The target is a TusA family sulfurtransferase from Sulfolobales.

Target sequence: MPQTFTLDLRGKSCDEFMVEISKVLVAMKPGDVLSLTADSDRILCTHQLLKNAPRYLFKGDVVGDHAEITIRRIR

Starting nanobody, numbered sequentially rather than by an antibody scheme: EVQLLESGGGEVQPGGSLRLSCAASGFAFRYYAMSWYRQAPGKQREWVSVIYLDGDTKYAESVKGRFTISRDNAKNTLYLQMSSLRAEDTAVYYCAKLPFNDYDYPPDYWGQGTLVTVKP

Every structure and outcome here comes from computational prediction, and none has been measured.

## Round 1

Problem: What does Y52K+D54L do in the binder's CDR2 loop?

Solution: Predicted binding is weaker. In the parent, the best design so far, Y52 touches target H47, while D54 hydrogen-bonds to target H47 and Q48 and forms a salt bridge with K51. The variant cannot be placed reliably, so its contacts are unknown.

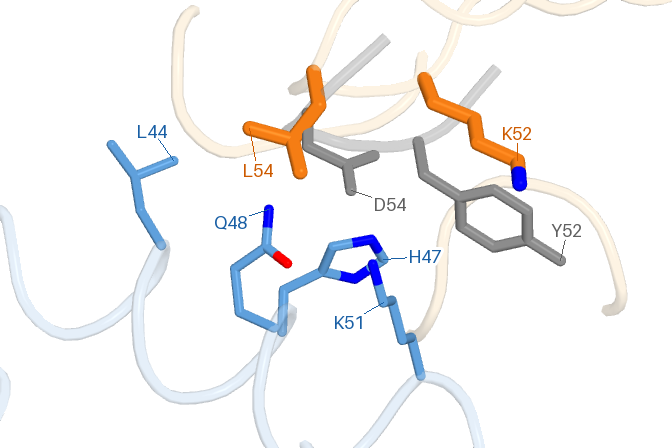
Y52K+D54L near target L44, H47, Q48 and K51, with old side chains gray, new ones orange and target residues blue. Throughout, dashed lines are the polar contacts of just the one model drawn; the discussion ignores those that don't recur across predictions.

## Round 2

Problem: How does Y31R+Y52L, spanning CDR1 and CDR2, fare?

Solution: It underperforms in silico. Binder Y31 originally lies against target S40, I43, L44 and V62 and hydrogen-bonds to D41. Removing two aromatic rings may cost packing, but no dependable complex emerges to show this.

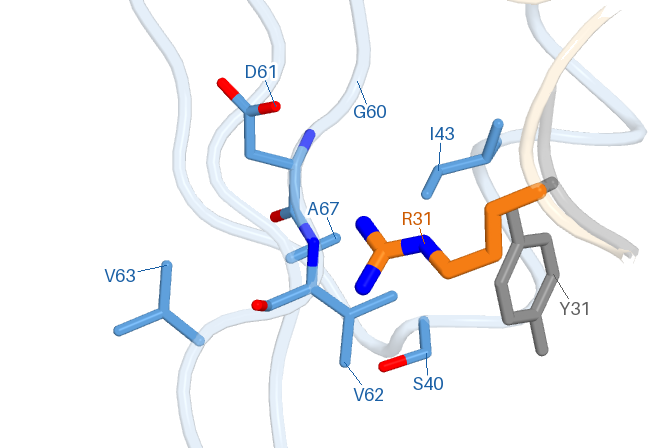
Y31R, overlaid on the parent's pose, near target S40, I43 and V62.

## Round 3

Problem: What follows from D102L+Y105M in CDR3?

Solution: The mutations weaken predicted binding. Both original residues touch target L57. Although hydrophobic replacements might seem suited to a leucine, the variant's placement is uncertain and the loss goes unexplained.

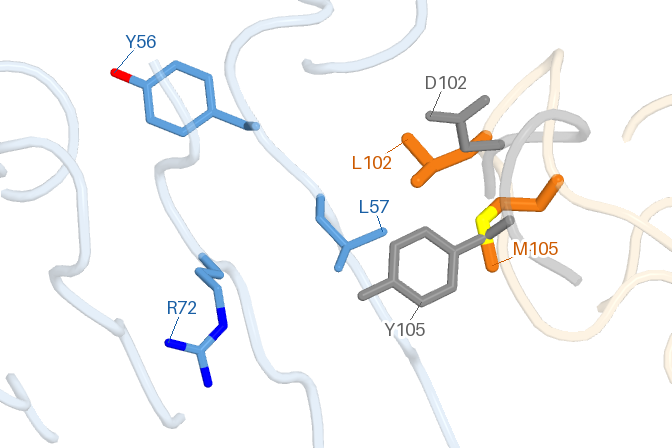
D102L+Y105M near target Y56, L57 and R72.

## Round 4

Problem: How does P99E in CDR3 compare with the parent?

Solution: It outperforms by a wide margin in silico and becomes the parent. Proline only grazes target K59, whereas glutamate rests against it and forms a salt bridge. Pairing these opposite charges probably explains the gain.

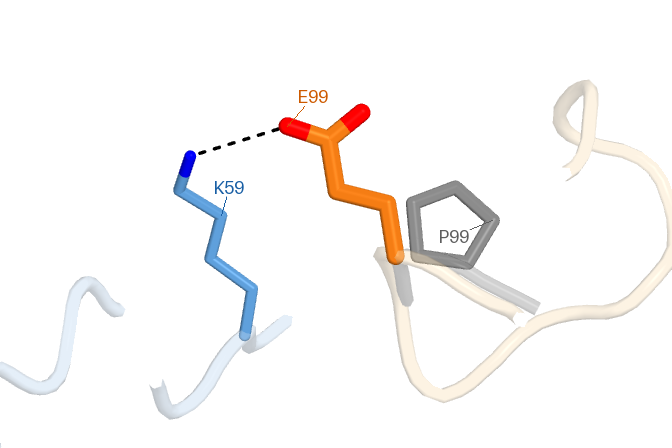
P99E beside target K59.

## Round 5

Problem: What happens with F100D+Y105W in CDR3?

Solution: Predicted binding is much weaker. The parent's F100 lies against target L57 and K59, and its Y105 also meets L57. Aspartate may spoil this nonpolar packing, or tryptophan may crowd it, but the modelled complex is too uncertain to tell.

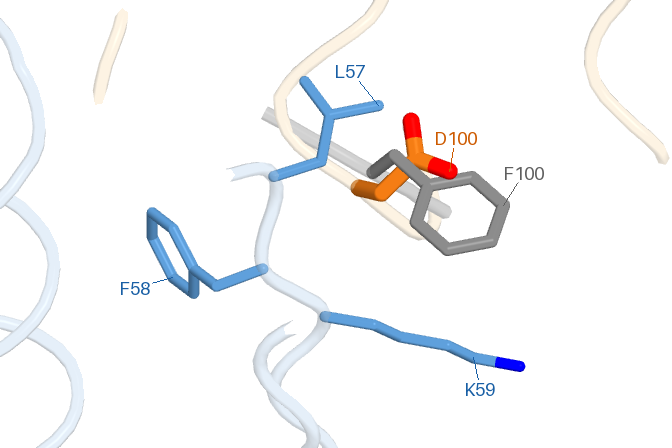
F100D near target L57, F58 and K59.

## Round 6

Problem: What is the effect of D54Y+N101P, in CDR2 and CDR3?

Solution: The variant underperforms badly in silico, with no trustworthy placement. Tyrosine removes the charge that pairs with target K51. Binder N101 makes a backbone-to-backbone hydrogen bond with target F58, which proline, rigid and lacking an amide hydrogen, could disrupt.

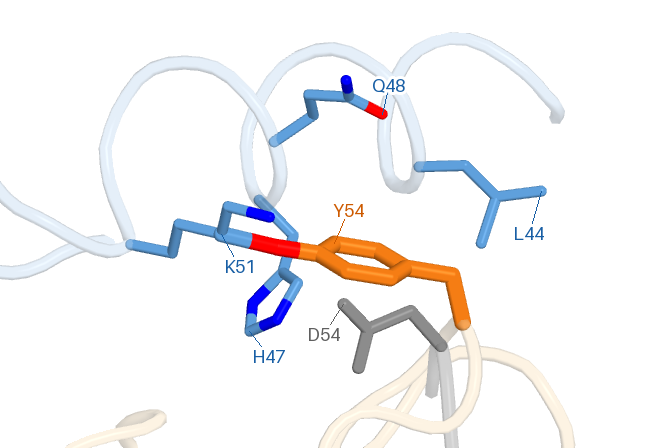
D54Y near target L44, H47, Q48 and K51.

## Round 7

Problem: How does D54L+N101Y fare at the same positions?

Solution: Predicted binding is far weaker. L54 trades aspartate's polar bonds for contact with L44, H47 and Q48 on the target helix, and binder D56 loses its salt bridge to target K51. Y101 keeps the backbone bond to target F58 and reaches H47 and K51. These new contacts apparently fail to compensate, though neither mutation is isolated.

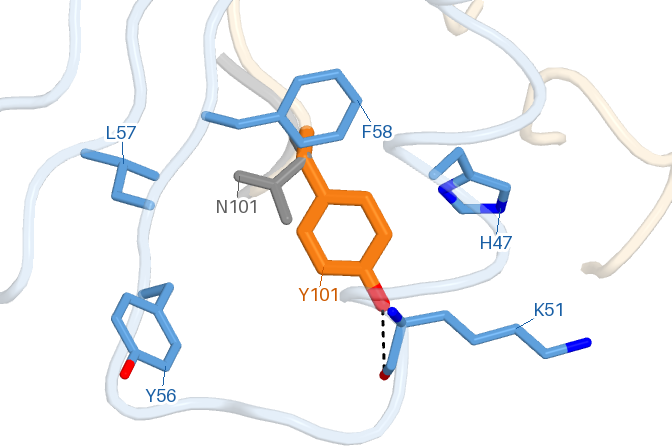
N101Y near target H47, K51 and F58.

## Round 8

Problem: What does N101F do alone?

Solution: It underperforms the parent in silico. F101 still touches target F58 but loses asparagine's hydrogen bonding to that residue's backbone. This spot on the target strand seems to favor polar bonding over aromatic bulk.

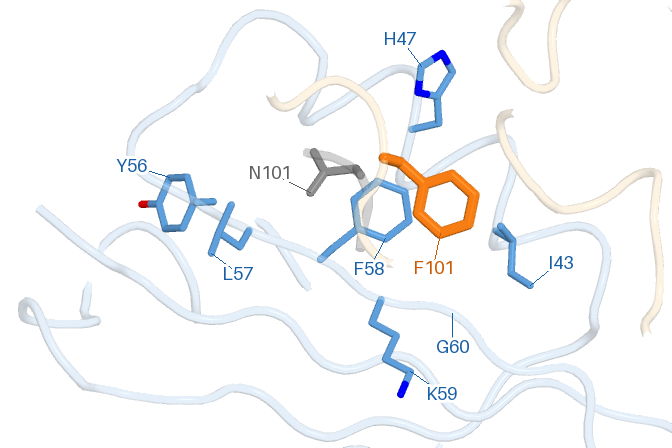
N101F near target H47, L57 and F58.

## Round 9

Problem: What results from A28S+D54L, in CDR1 and CDR2?

Solution: Predicted binding is about the same, and the parent stays. S28 touches target V62 as alanine does. L54 again lies along the helix, while binder D56 exchanges target K51 for H47. Leucine therefore looks tolerable, pointing to N101Y as the likelier liability in round 7.

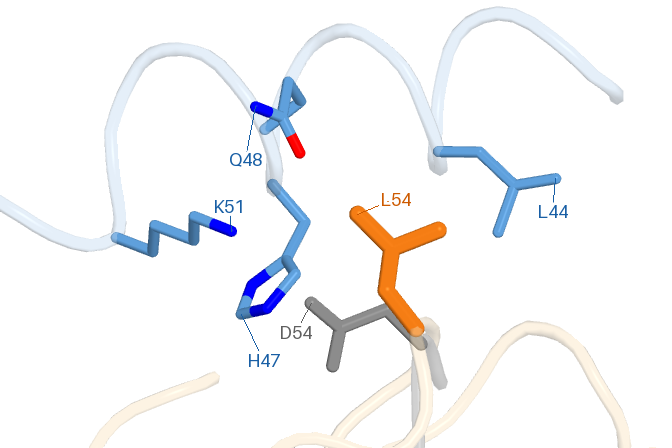
D54L near target L44, H47, Q48 and K51.

## Round 10

Problem: How does R30N+E99D, in CDR1 and CDR3, compare?

Solution: In silico, it underperforms. N30 gives up arginine's salt bridge with target D41. The shorter D99 still pairs with target K59 but sits near the negatively charged D61. The lost bridge, repulsion or both could be responsible.

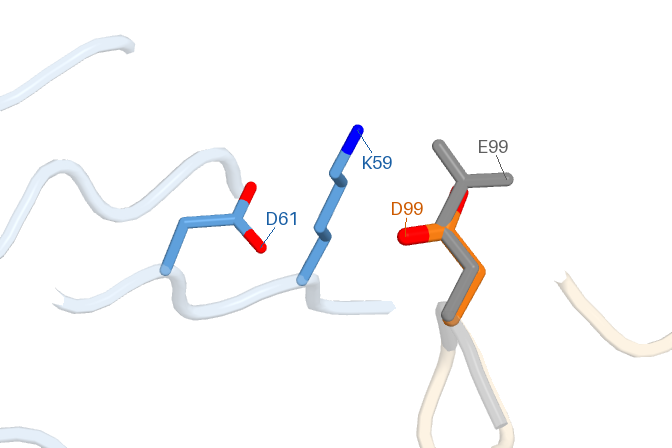
E99D near target K59 and D61.

## Round 11

Problem: What does Y52R do in CDR2?

Solution: Predicted binding is weaker. Arginine maintains contact with target H47, but binder Y31 loses its hydrogen bond to target D41, and binder N101 loses one to the backbone of target F58. The tyrosine ring may help seat the wider interface.

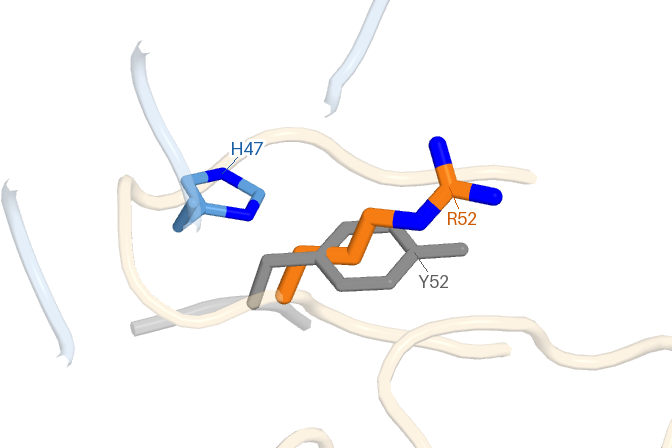
Y52R beside target H47.

## Round 12

Problem: What comes of R30Y+Y32R in CDR1?

Solution: The variant roughly ties in silico and is not kept. Y30 touches target L44 instead of pairing with D41, and binder Y31 also loses its bond to D41. R32 turns a hydrogen bond with target D61 into a salt bridge and bonds to the backbone of G60. Gains and losses plausibly cancel.

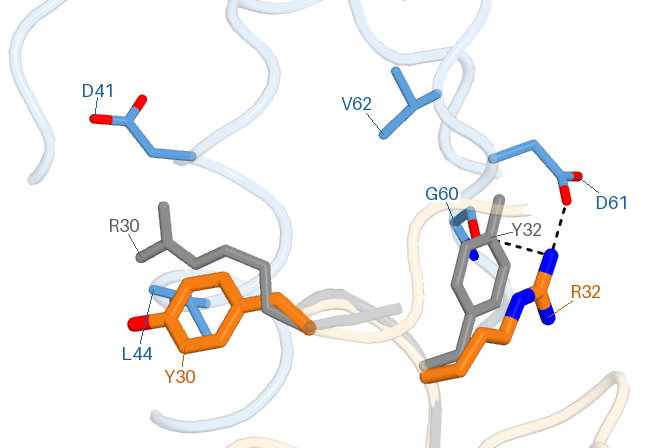
R30Y+Y32R near target D41, L44, G60 and D61.

## Round 13

Problem: How does N101D+D104E in CDR3 fare?

Solution: Predicted binding is much stronger, and both mutations carry forward. D101 retains the backbone pairing with target F58 and now touches and hydrogen-bonds to H47, linking strand and helix. Binder D102 also gains contact with target L57. Position 104 makes no lasting contact before or after, so N101D is the likelier contributor, though it is not tested alone.

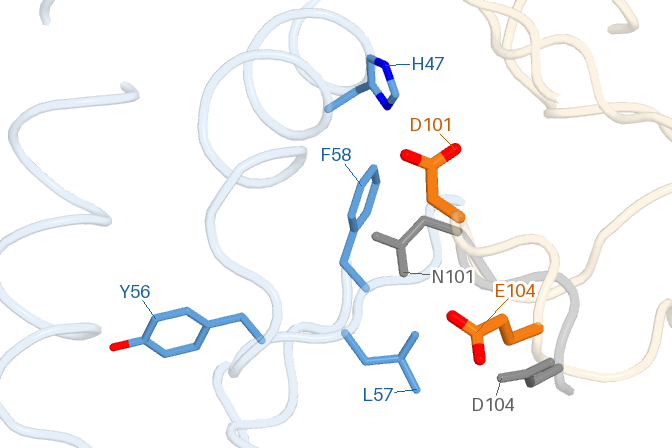
N101D+D104E with target H47, L57 and F58.

## Round 14

Problem: What is the effect of Y52E+D101A, in CDR2 and CDR3?

Solution: It greatly underperforms the new parent in silico. A101 keeps the backbone bond to target F58 but loses H47. E52 adds its own hydrogen bond to H47, yet binder L53 and D102 lose touch with target I43 and L57, respectively. Bonding to the histidine from elsewhere seems insufficient.

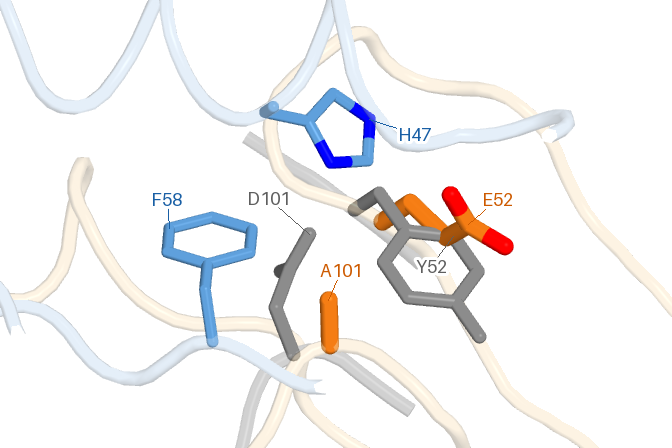
Y52E+D101A near target H47 and F58.

## Round 15

Problem: What happens with Y31E in CDR1?

Solution: The mutation weakens predicted binding. Tyrosine spans target S40, D41, I43 and V62 and hydrogen-bonds to D41, whereas glutamate reaches only V62. An acid probably suits this partly hydrophobic, partly acidic patch poorly.

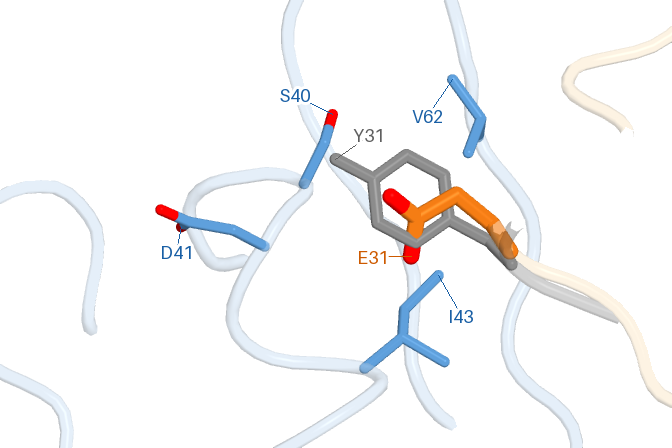
Y31E near target S40, D41, I43 and V62.

## Round 16

Problem: How does D54L+D101N, in CDR2 and CDR3, compare?

Solution: Predicted binding is far weaker. L54 again swaps polar bonds for helix contact, and binder D56 loses its salt bridge. N101 holds target F58 but no longer reaches H47. Since D54L appears tolerated in round 9, losing D101 is the more probable cause.

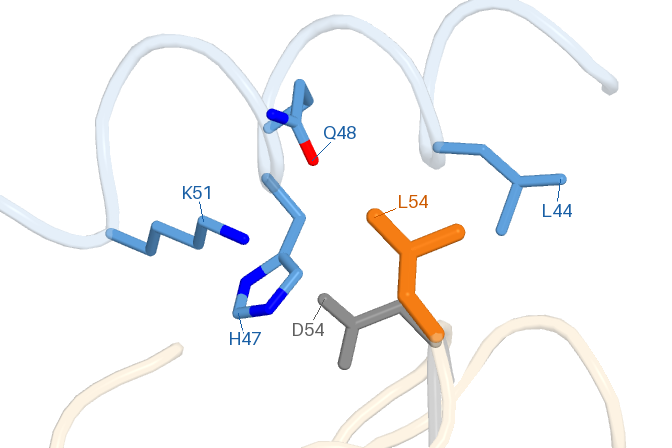
D54L near target L44, H47, Q48 and K51.

## Round 17

Problem: What results from D54S+F100W, in CDR2 and CDR3?

Solution: The pair outperforms the parent in silico and is kept. S54 preserves the hydrogen bond to target H47 while giving up Q48 and K51, and binder Y32 loses its bond to target D61. W100 covers target F58 as well as L57 and K59. Its larger ring may outweigh the losses, but the two mutations cannot be credited separately.

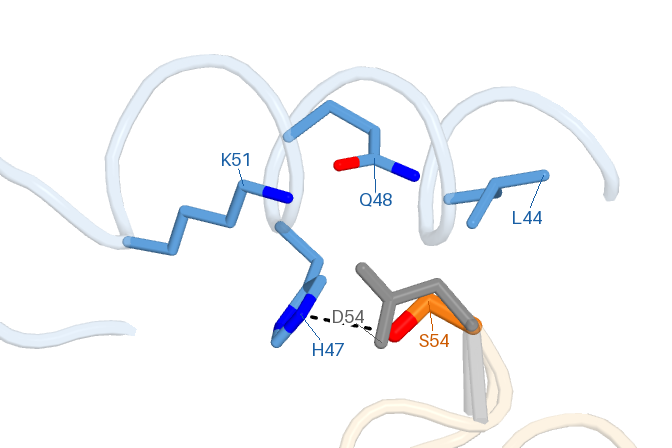
D54S near target L44, H47, Q48 and K51.

## What the target favors

The best design carries D54S+P99E+F100W+N101D+D104E. Its interface is confidently modelled, and its predicted binding is much stronger than the starting nanobody's.

Final sequence: EVQLLESGGGEVQPGGSLRLSCAASGFAFRYYAMSWYRQAPGKQREWVSVIYLSGDTKYAESVKGRFTISRDNAKNTLYLQMSSLRAEDTAVYYCAKLEWDDYEYPPDYWGQGTLVTVKP

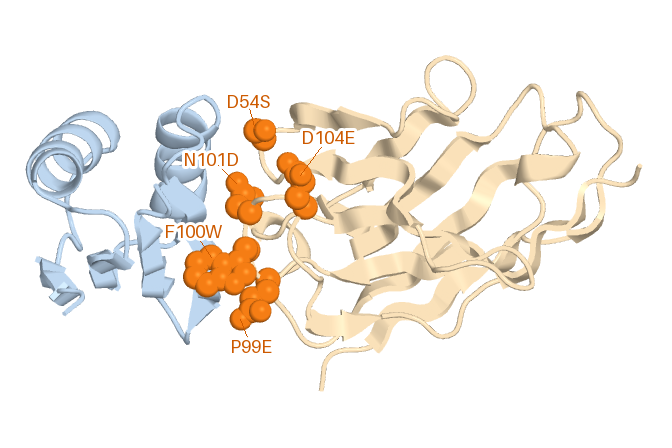
The final complex, with the target pale blue, the binder pale orange and mutated side chains as orange spheres.

The predictions favor a CDR3 that follows the target strand from L57 to K59. Glutamate at binder position 99, paired with target K59, has the clearest support. Paired mutations suggest aspartate at 101, joining target H47 and F58, and a large aromatic at 100. Binder D102 and Y105 add contact with target L57.

Around the target helix, the predictions favor tyrosines at binder positions 31 and 52. Binder L53 supplies hydrophobic contact and D56 pairs with target K51, while position 54 appears more permissive, with serine in the best design.

The predictions argue against aromatic residues at binder position 101, glutamate at 31 and arginine at 52. Less directly, they discourage proline or alanine at 101, aspartate at 100, and shortening E99 while removing R30.